# Recognizing an acidic patch on a Gfo/Idh/MocA family protein

A surface rich in carboxylates and amides is a difficult one to bind. Water already satisfies its polar groups, and a partner must replace the hydrogen bonds it displaces. This was the problem posed by a patch of helices and adjoining loops on a Gfo/Idh/MocA family protein from the Terrabacteria group.

Target sequence, possibly one domain of the protein: MKYALIGCGRIAVNHIKAVVENNIDMVAACDIKLEKIDQLVEKTKYNKDFKKYSDYKKMIDENLDLDFVSIATESGIHAEIALYCIENGINVIIEKPMAMSMEDANKIINLSKEKM

Starting binder, a nanobody of 117 residues: QVQLVESGGGLVQAGDSLRLSCAASGRTSSLIIMGWFRQAPGKERERVASIRWSDGKTDYADSVKGRFTISRDNAKRTLYLQMNTLKPEDTAVYYCAARSRDADKYWGQGTQVTVSS

The predicted pose of the binder on its target:
């Protein structure tokens, strides 16, 4: 199962913890500010290799074997990103603007695993 | 609902070429991405090449860039892999794979490619 994260701000920490707990391969991460990706790695102690992107369309175009993407941005561009992913046959997990619990992140990831 | 059938595998010598084919049948109009994967004995399955059906955009594993070419026949819903300058490390079972608009995945049964030195 190959996963990517779009949006590496505050709520992305729960996504990384769930990814690690569920043994999911995160192959790419994207944020318009590349330093937020590095800050997320430092904060979560994530220790596996992945590709970094500042452009989500480029990330998807270069990783056509992605199984699902989670969208953890705090902006109102969730629909635009989700539509691009859906057009490429990639399952999408969209976070609400409010803080998301670890339990909710695990539910989303477990549902994605069932489709596998 | 979609069946993938590979053909064209075999035993060849290093430096030879082979062309693999994958015929897709069933509800193929929903397929949007197709590709080739391979699995060598004792190793994990790895992506070799992918193609997005709508615009023909391709992506290759670094180990095969410049030697392998993925292509398609839209009318026949057939996928090809041209493998040139084959090496013993290319020895593997090659699988055709497809992903639908609904994110469903389909796999062929695989075709053996063996490259002797």
């Amino acid at each position: 199962m190959k996963y990517a994260l779009i949006g590496c701000g505050r709520i992305a920490v729960n996504h990384i913890k769930a990814v690690v707990e569920n043994n999911i391969d995160m192959v790419a991460a994207c944020d318009i500010k590349l330093e937020k990706i590095d800050q997320l790695v430092e904060k979560t102690k994530y220790n596996k290799d992945f590709k970094k992107y500042s452009d989500y369309k480029k990330m998807i175009d270069e990783n056509l074997d992605l199984d699902f993407v989670s969208i953890a941005t705090e902006s109102g561009i969730h629909a635009e990103i989700a539509l691009y992913c859906i057009e490429n046959g990639i399952n999408v997990i969209i976070e609400k603007p409010m803080a998301m619990s670890m339990e909710d992140a695990n539910k989303i990831i477990n549902l994605s695993k069932e489709k596998m | 609902q979609v069946q993938l059938v590979e053909s064209g595998g075999g035993l060849v010598q290093a430096g030879d070429s082979l062309r693999l084919s994958c015929a897709a049948s069933g509800r193929t109009s929903s397929l949007i991405i197709m590709g080739w994967f391979r699995q060598a004995p004792g190793k994990e399955r790895e992506r070799v090449a992918s193609i997005r059906w709508s615009d023909g955009k391709t992506d290759y594993a670094d180990s095969v860039k410049g030697r392998f070419t993925i292509s398609r026949d839209n009318a026949k819903r057939t996928l090809y892999l041209q493998m040139n300058t084959l090496k013993p490390e290319d020895t593997a079972v090659y699988y055709c794979a497809a992903r639908s608009r609904d994110a469903d995945k389909y796999w062929g049964q695989g075709t053996q490619v063996t490259v002797s030195s």

All structures and effects on binding were computed by a predictive model, and none was measured. Each mutant was made from the best design so far, the current lead. Numbering is sequential along each chain rather than by an antibody scheme, and residues belong to the nanobody unless assigned to the target.

## 1. Positions 99 and 100

The first mutant changed R to V at position 99 and S to L at position 100, in CDR3, the third binding loop. The starting design could not be placed reliably on the target, so neither residue had assignable partners. Upon mutation, the complex was predicted to form less readily. The mutant's placement was also uncertain, leaving the result unexplained.

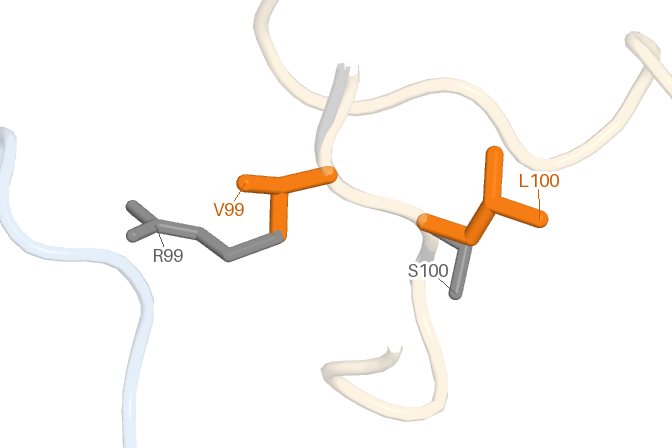
R to V at position 99 and S to L at position 100, with old side chains gray and new ones orange; target residues, blue in other close-ups, are too distant to appear. Throughout, dashed lines are the polar contacts of just the one model drawn; the description keeps to bonds found in a majority of the models.

## 2. Positions 32 and 100

I to L at position 32, in CDR1, was paired with S to A at position 100, again with no established contacts. The pair was likely a setback. No dependable binding geometry emerged to suggest why.

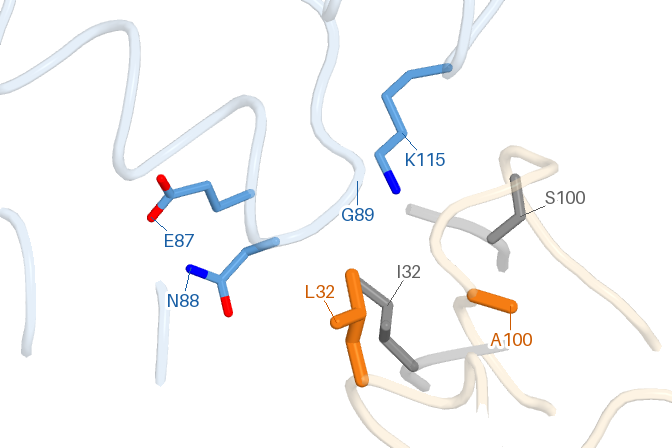
I to L at position 32 and S to A at position 100, with target E87, N88 and G89.

## 3. Positions 54 and 103

S to A at position 54, in CDR2, accompanied A to R at position 103, in CDR3; neither original residue had known partners. This variant was predicted to bind less avidly than the current lead. Despite the added positive charge, its orientation remained unresolved.

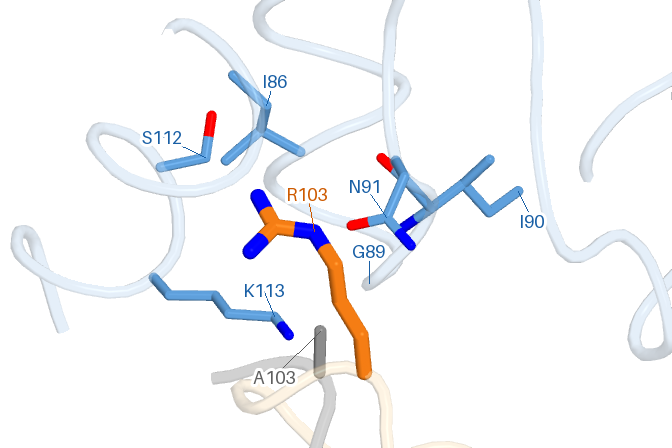
A to R at position 103, with target I86, G89, I90 and N91.

## 4. Position 99

A single mutation, R to K at position 99, exchanged one cation of undefined contacts for another. It was a predicted gain for binding and became the current lead.

The nanobody now adopted a defined orientation, with K99 lying against target G89 and hydrogen bonding to the backbone of target L64, L66, N88 and G89. Lysine's compact ammonium group probably fitted among these converging carbonyl oxygens better than arginine's broad, flat guanidinium.

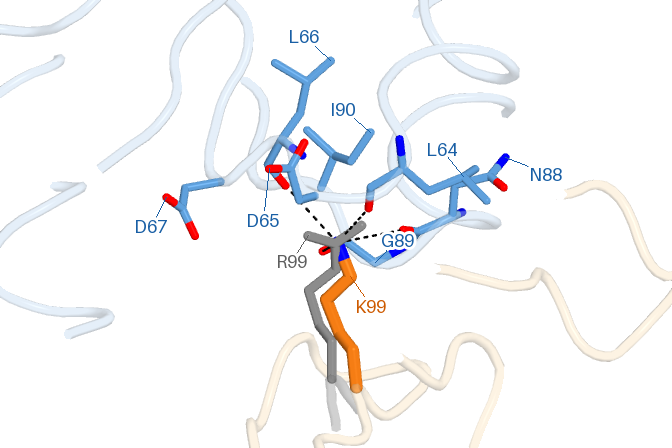
R to K at position 99, with target L64, L66, N88 and G89.

## 5. Positions 52 and 100

Next came R to M at position 52, in CDR2, and S to L at position 100. R52 had formed a salt bridge with target D61 and hydrogen bonds with target Y84 and N88, while S100 grazed target G89. According to the prediction, this variant bound far worse than the current lead. It had no settled orientation, plausibly because methionine offers neither arginine's charge nor its hydrogen bond donors, although L100 may have contributed.

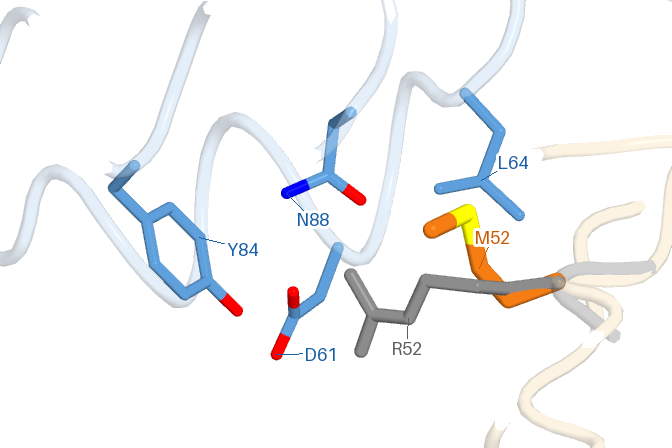
R to M at position 52, with target D61, Y84 and N88.

## 6. Positions 50, 52, 57 and 101

This mutant combined S to R at position 50, R to K at position 52, K to R at position 57 and R to T at position 101. Alongside R52's polar network, S50 had rested on target L64 and K57 on target D61; R101 brushed target I86 and G89. Under these mutations, modelled binding was far worse, with no reliable geometry. Lysine may have been unable to span arginine's several partners, or R50 may have crowded target L64.

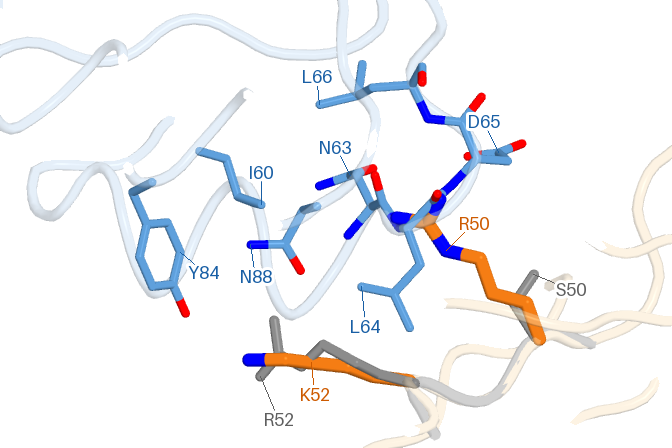
R to K at position 52 and S to R at position 50, with target L64, Y84 and N88.

## 7. Positions 31 and 32

CDR1 received L to I at position 31 and I to V at position 32. L31 had lacked a steady partner, whereas I32 lay against target N88. With these mutations, the complex was predicted to form more readily, and both were carried forward. V32 still met target N88 and I31 made no lasting contact, so the contacts did not explain the gain.

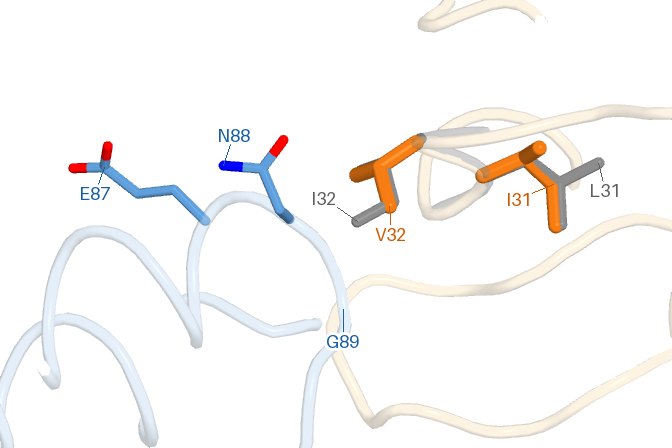
I to V at position 32 and L to I at position 31, with target E87, N88 and G89.

## 8. Positions 32, 34, 50 and 53

The mutations were V to I at position 32, M to V at position 34, S to D at position 50 and W to L at position 53. Only V32 and S50 had consistently touched the target, at its N88 and L64 respectively. The set was likely an improvement and became the current lead.

I32 and D50 kept those contacts. Elsewhere, framework F37 met target D65, A103 met target G89, and E44 approached the like-charged target D25. R47 lost its salt bridge to target D65, and D59 its packing and backbone hydrogen bond with target L64. The benefit may have come from this reseating, which could not be traced to any one mutation.

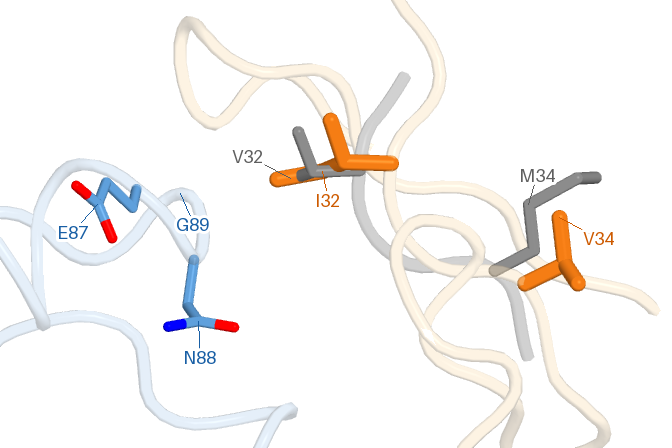
V to I at position 32 and M to V at position 34, with target E87, N88 and G89.

## 9. Positions 32, 50 and 52

I to V at position 32 and D to S at position 50 joined R to I at position 52. I32 had touched target N88, D50 target L64, and R52 target D61, Y84 and N88. The variant was expected to bind far less avidly than the current lead, and could not be placed with confidence. Since V32 and S50 had served in an earlier lead, suspicion fell on the loss of arginine's polar bonds.

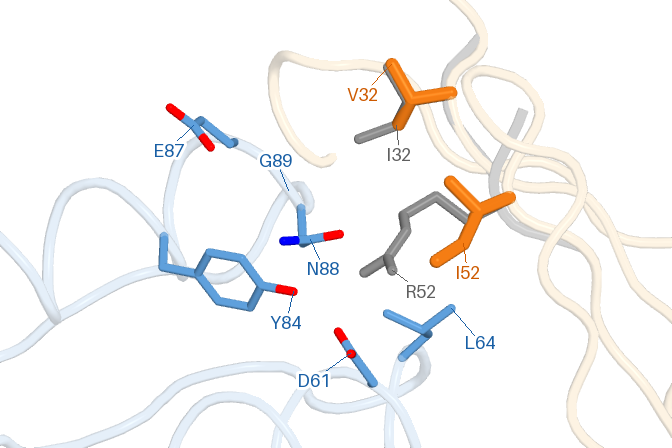
R to I at position 52 and I to V at position 32, with target D61, Y84 and N88.

## 10. Positions 51 and 101

I to L at position 51 came with R to K at position 101. I51 had no persistent target contact, and R101 only skimmed target I86 and G89. The pair was a computed gain for binding and was retained. Contacts at both positions were unchanged and offered no explanation.

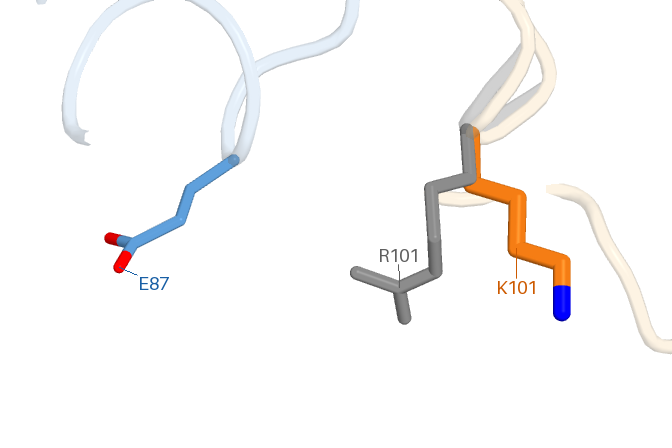
R to K at position 101, with target E87.

## 11. Positions 57, 59 and 102

This mutant carried K to Y at position 57, D to G at position 59 and D to L at position 102. K57 had leaned on target D61, D59 grazed target E62, and D102 had no regular partner. The prediction had it binding better than the current lead, which it replaced. Y57 lay against target D61, while G59 and L102 made no steady contact. Removing two carboxylates may have eased repulsion from the acidic site.

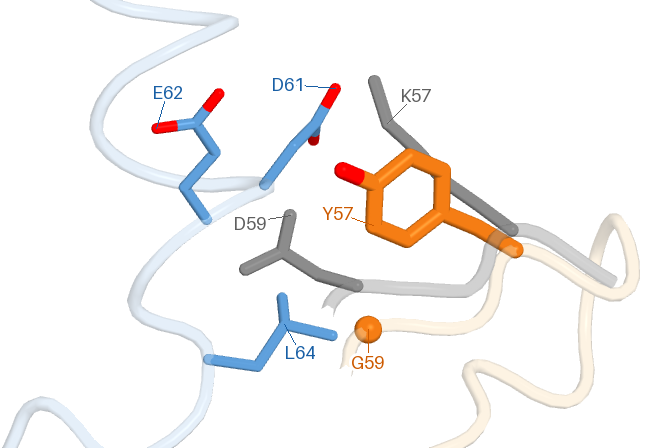
K to Y at position 57 and D to G at position 59, with target D61, E62 and L64.

## 12. Positions 50, 52, 57 and 101

D to T at position 50 and R to Y at position 52 were combined with Y to H at position 57 and K to M at position 101. R52 had bonded to target D61 and N88, D50 and Y57 touched target L64 and D61 respectively, and K101 brushed target I86 and G89. Under these mutations, predicted binding was far worse. No clear orientation survived, perhaps because tyrosine could not replace the salt bridge, though the other mutations may have shared the cost.

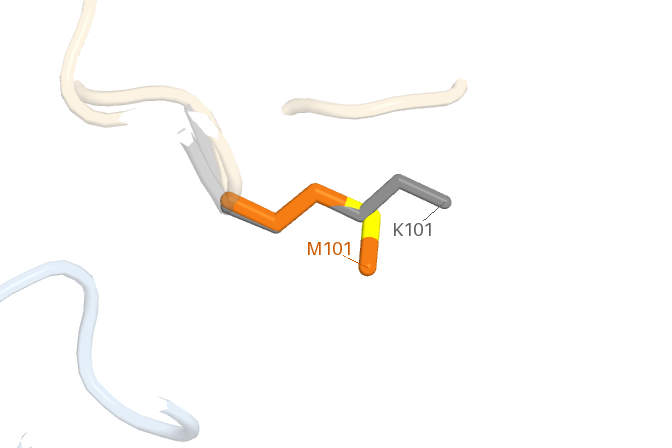
K to M at position 101, with no target residue near enough to show.

## 13. Positions 33 and 50

I to P at position 33, in CDR1, accompanied D to E at position 50. Both residues had rested on target L64, and I33 also on target N88. Upon mutation, the complex was expected to form far less readily, and its geometry became uncertain. Proline may have distorted the backbone, or the longer glutamate may have carried its charge too near target D65.

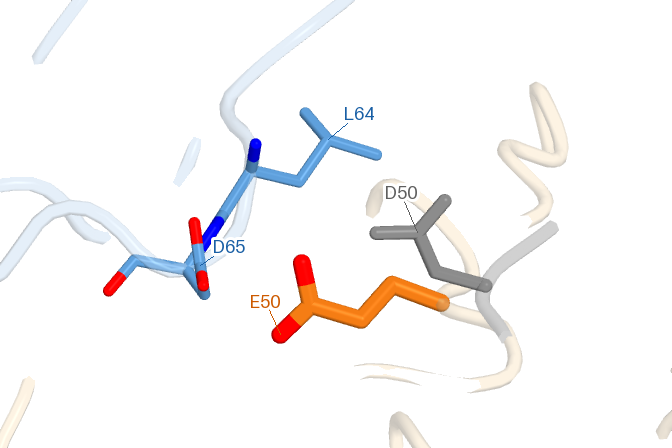
D to E at position 50, with target L64 and D65.

## 14. Positions 50 and 52

D to T at position 50 altered a neighbor of target L64, and R to A at position 52 the partner of target D61 and N88. The pair was likely a major setback, yielding no trustworthy placement. Alanine cannot make arginine's side-chain bonds, which was the probable cause, although T50 was never tested alone.

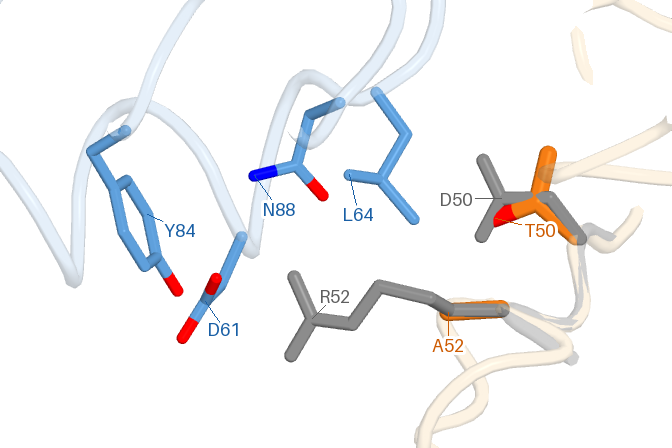
R to A at position 52 and D to T at position 50, with target D61, L64 and N88.

## 15. Position 57

Y to N at position 57 replaced the ring lying against target D61 with a small amide. The variant was predicted to bind about as well as the current lead, which kept Y57. N57 hydrogen bonded to the backbone of target D61, apparently an even trade for the lost packing.

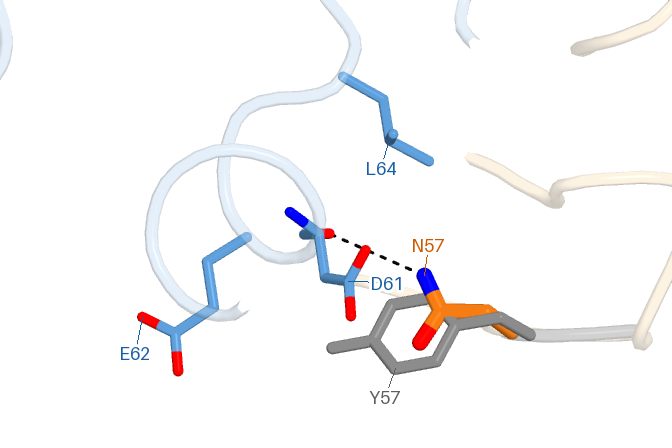
Y to N at position 57, with target D61, E62 and L64.

## 16. Positions 50 and 99

D to I at position 50 was paired with K to R at position 99. D50 had touched target L64, and K99 had bonded to the backbone of target L64, N88 and G89. The pair was a predicted loss for binding.

I50 touched target L64 and D65. R99 bonded to the backbone of target L64 and L66 and formed a salt bridge with target D67. R47 gained a salt bridge to target D65, and R47 and Y57 bonded to the backbone of target E62 and D61 respectively. However, the backbone bonds to target N88 and G89 disappeared, as did A103's contact with target G89. Consistent with mutant 4, lysine's fit seemed to outweigh additional salt bridges.

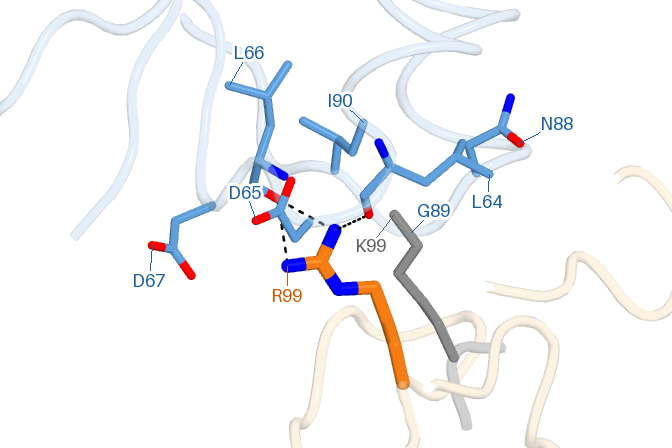
K to R at position 99, with target L64, L66, D67 and G89.

## 17. Positions 99, 100, 101 and 105

CDR3 received K to Y at position 99, S to G at position 100, K to R at position 101 and K to R at position 105. K99 had held the target backbone, S100 and K101 made glancing contacts, and K105 formed a salt bridge with target D67. By prediction, the variant bound far worse than the current lead and lacked a defined orientation. Losing the ammonium group at position 99 was a plausible cause, perhaps compounded by glycine's flexibility.

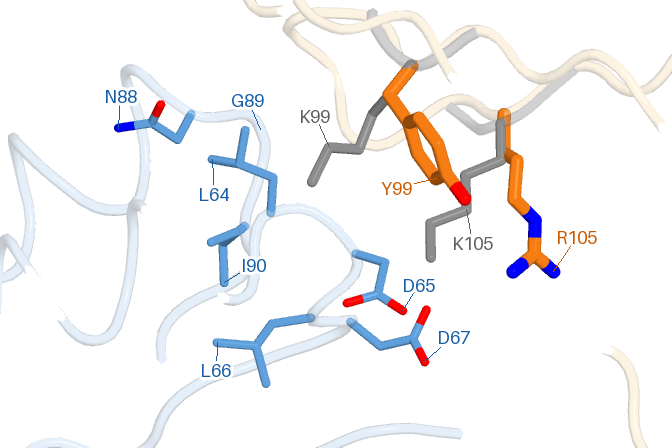
K to Y at position 99 and K to R at position 105, with target L64, D67, N88 and G89.

## 18. Positions 33 and 50

I to E at position 33 came with D to V at position 50. I33 had lain across target L64 and N88, and D50 against target L64. Under these mutations, computed binding was far worse, with no credible placement. Burying a carboxylate in isoleucine's place would probably be costly, although the effect of V50 could not be separated.

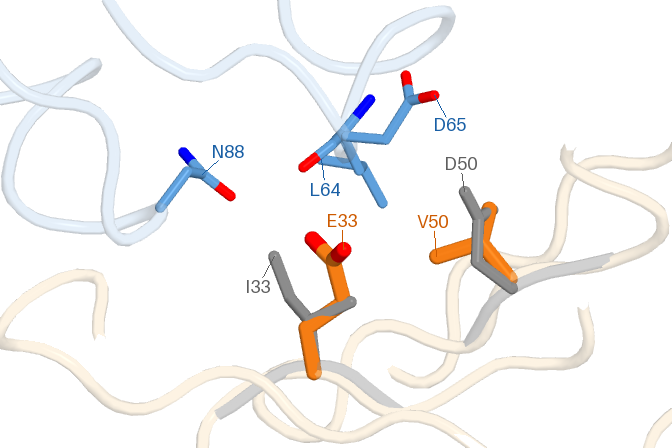
I to E at position 33 and D to V at position 50, with target L64, D65 and N88.

## What the site asked of a binder

The best design was mutant 11, which accumulated the mutations of mutants 4, 7, 8, 10 and 11, with position 32 restored to isoleucine. It was predicted to bind far better than the starting nanobody, through an interface modelled with moderate confidence.

Final sequence: QVQLVESGGGLVQAGDSLRLSCAASGRTSSIIIVGWFRQAPGKERERVADLRLSDGYTGYADSVKGRFTISRDNAKRTLYLQMNTLKPEDTAVYYCAAKSKLADKYWGQGTQVTVSS

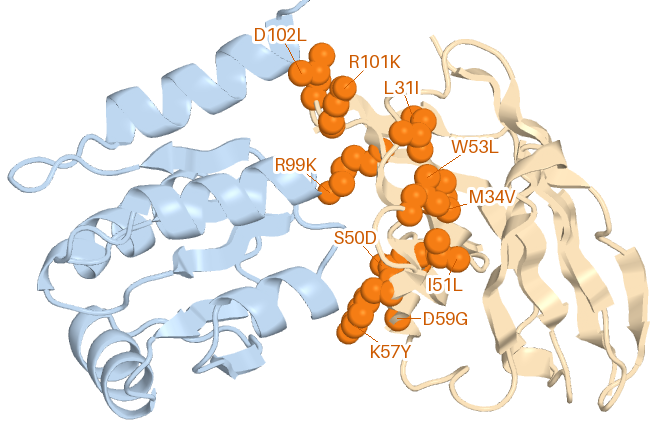
The final complex, with the target pale blue, the nanobody pale orange and side chains that differ from the start as orange spheres.

The predictions favored two cations with distinct roles: lysine at position 99, gathering the backbone carbonyls of target L64, N88 and G89, and arginine at position 52, bridging target D61 and N88. The lysine preference was isolated by a single mutation. Every mutant lacking R52 fared far worse, though each carried other changes.

Around these anchors, the favored interface placed aliphatic side chains at positions 32 and 33 against target N88, with I33 also covering target L64 beside a short polar residue, aspartate or serine, at position 50. F37 and R47 rested on target D65, A103 met target G89, and K105 paired with target D67. Position 57 accepted tyrosine or asparagine about equally.

The predictions argued against replacing K99 or R52, even with another cation, and, less directly, against proline or glutamate at position 33. On this acidic surface, the shape and placement of a positive charge appeared to matter more than its mere presence.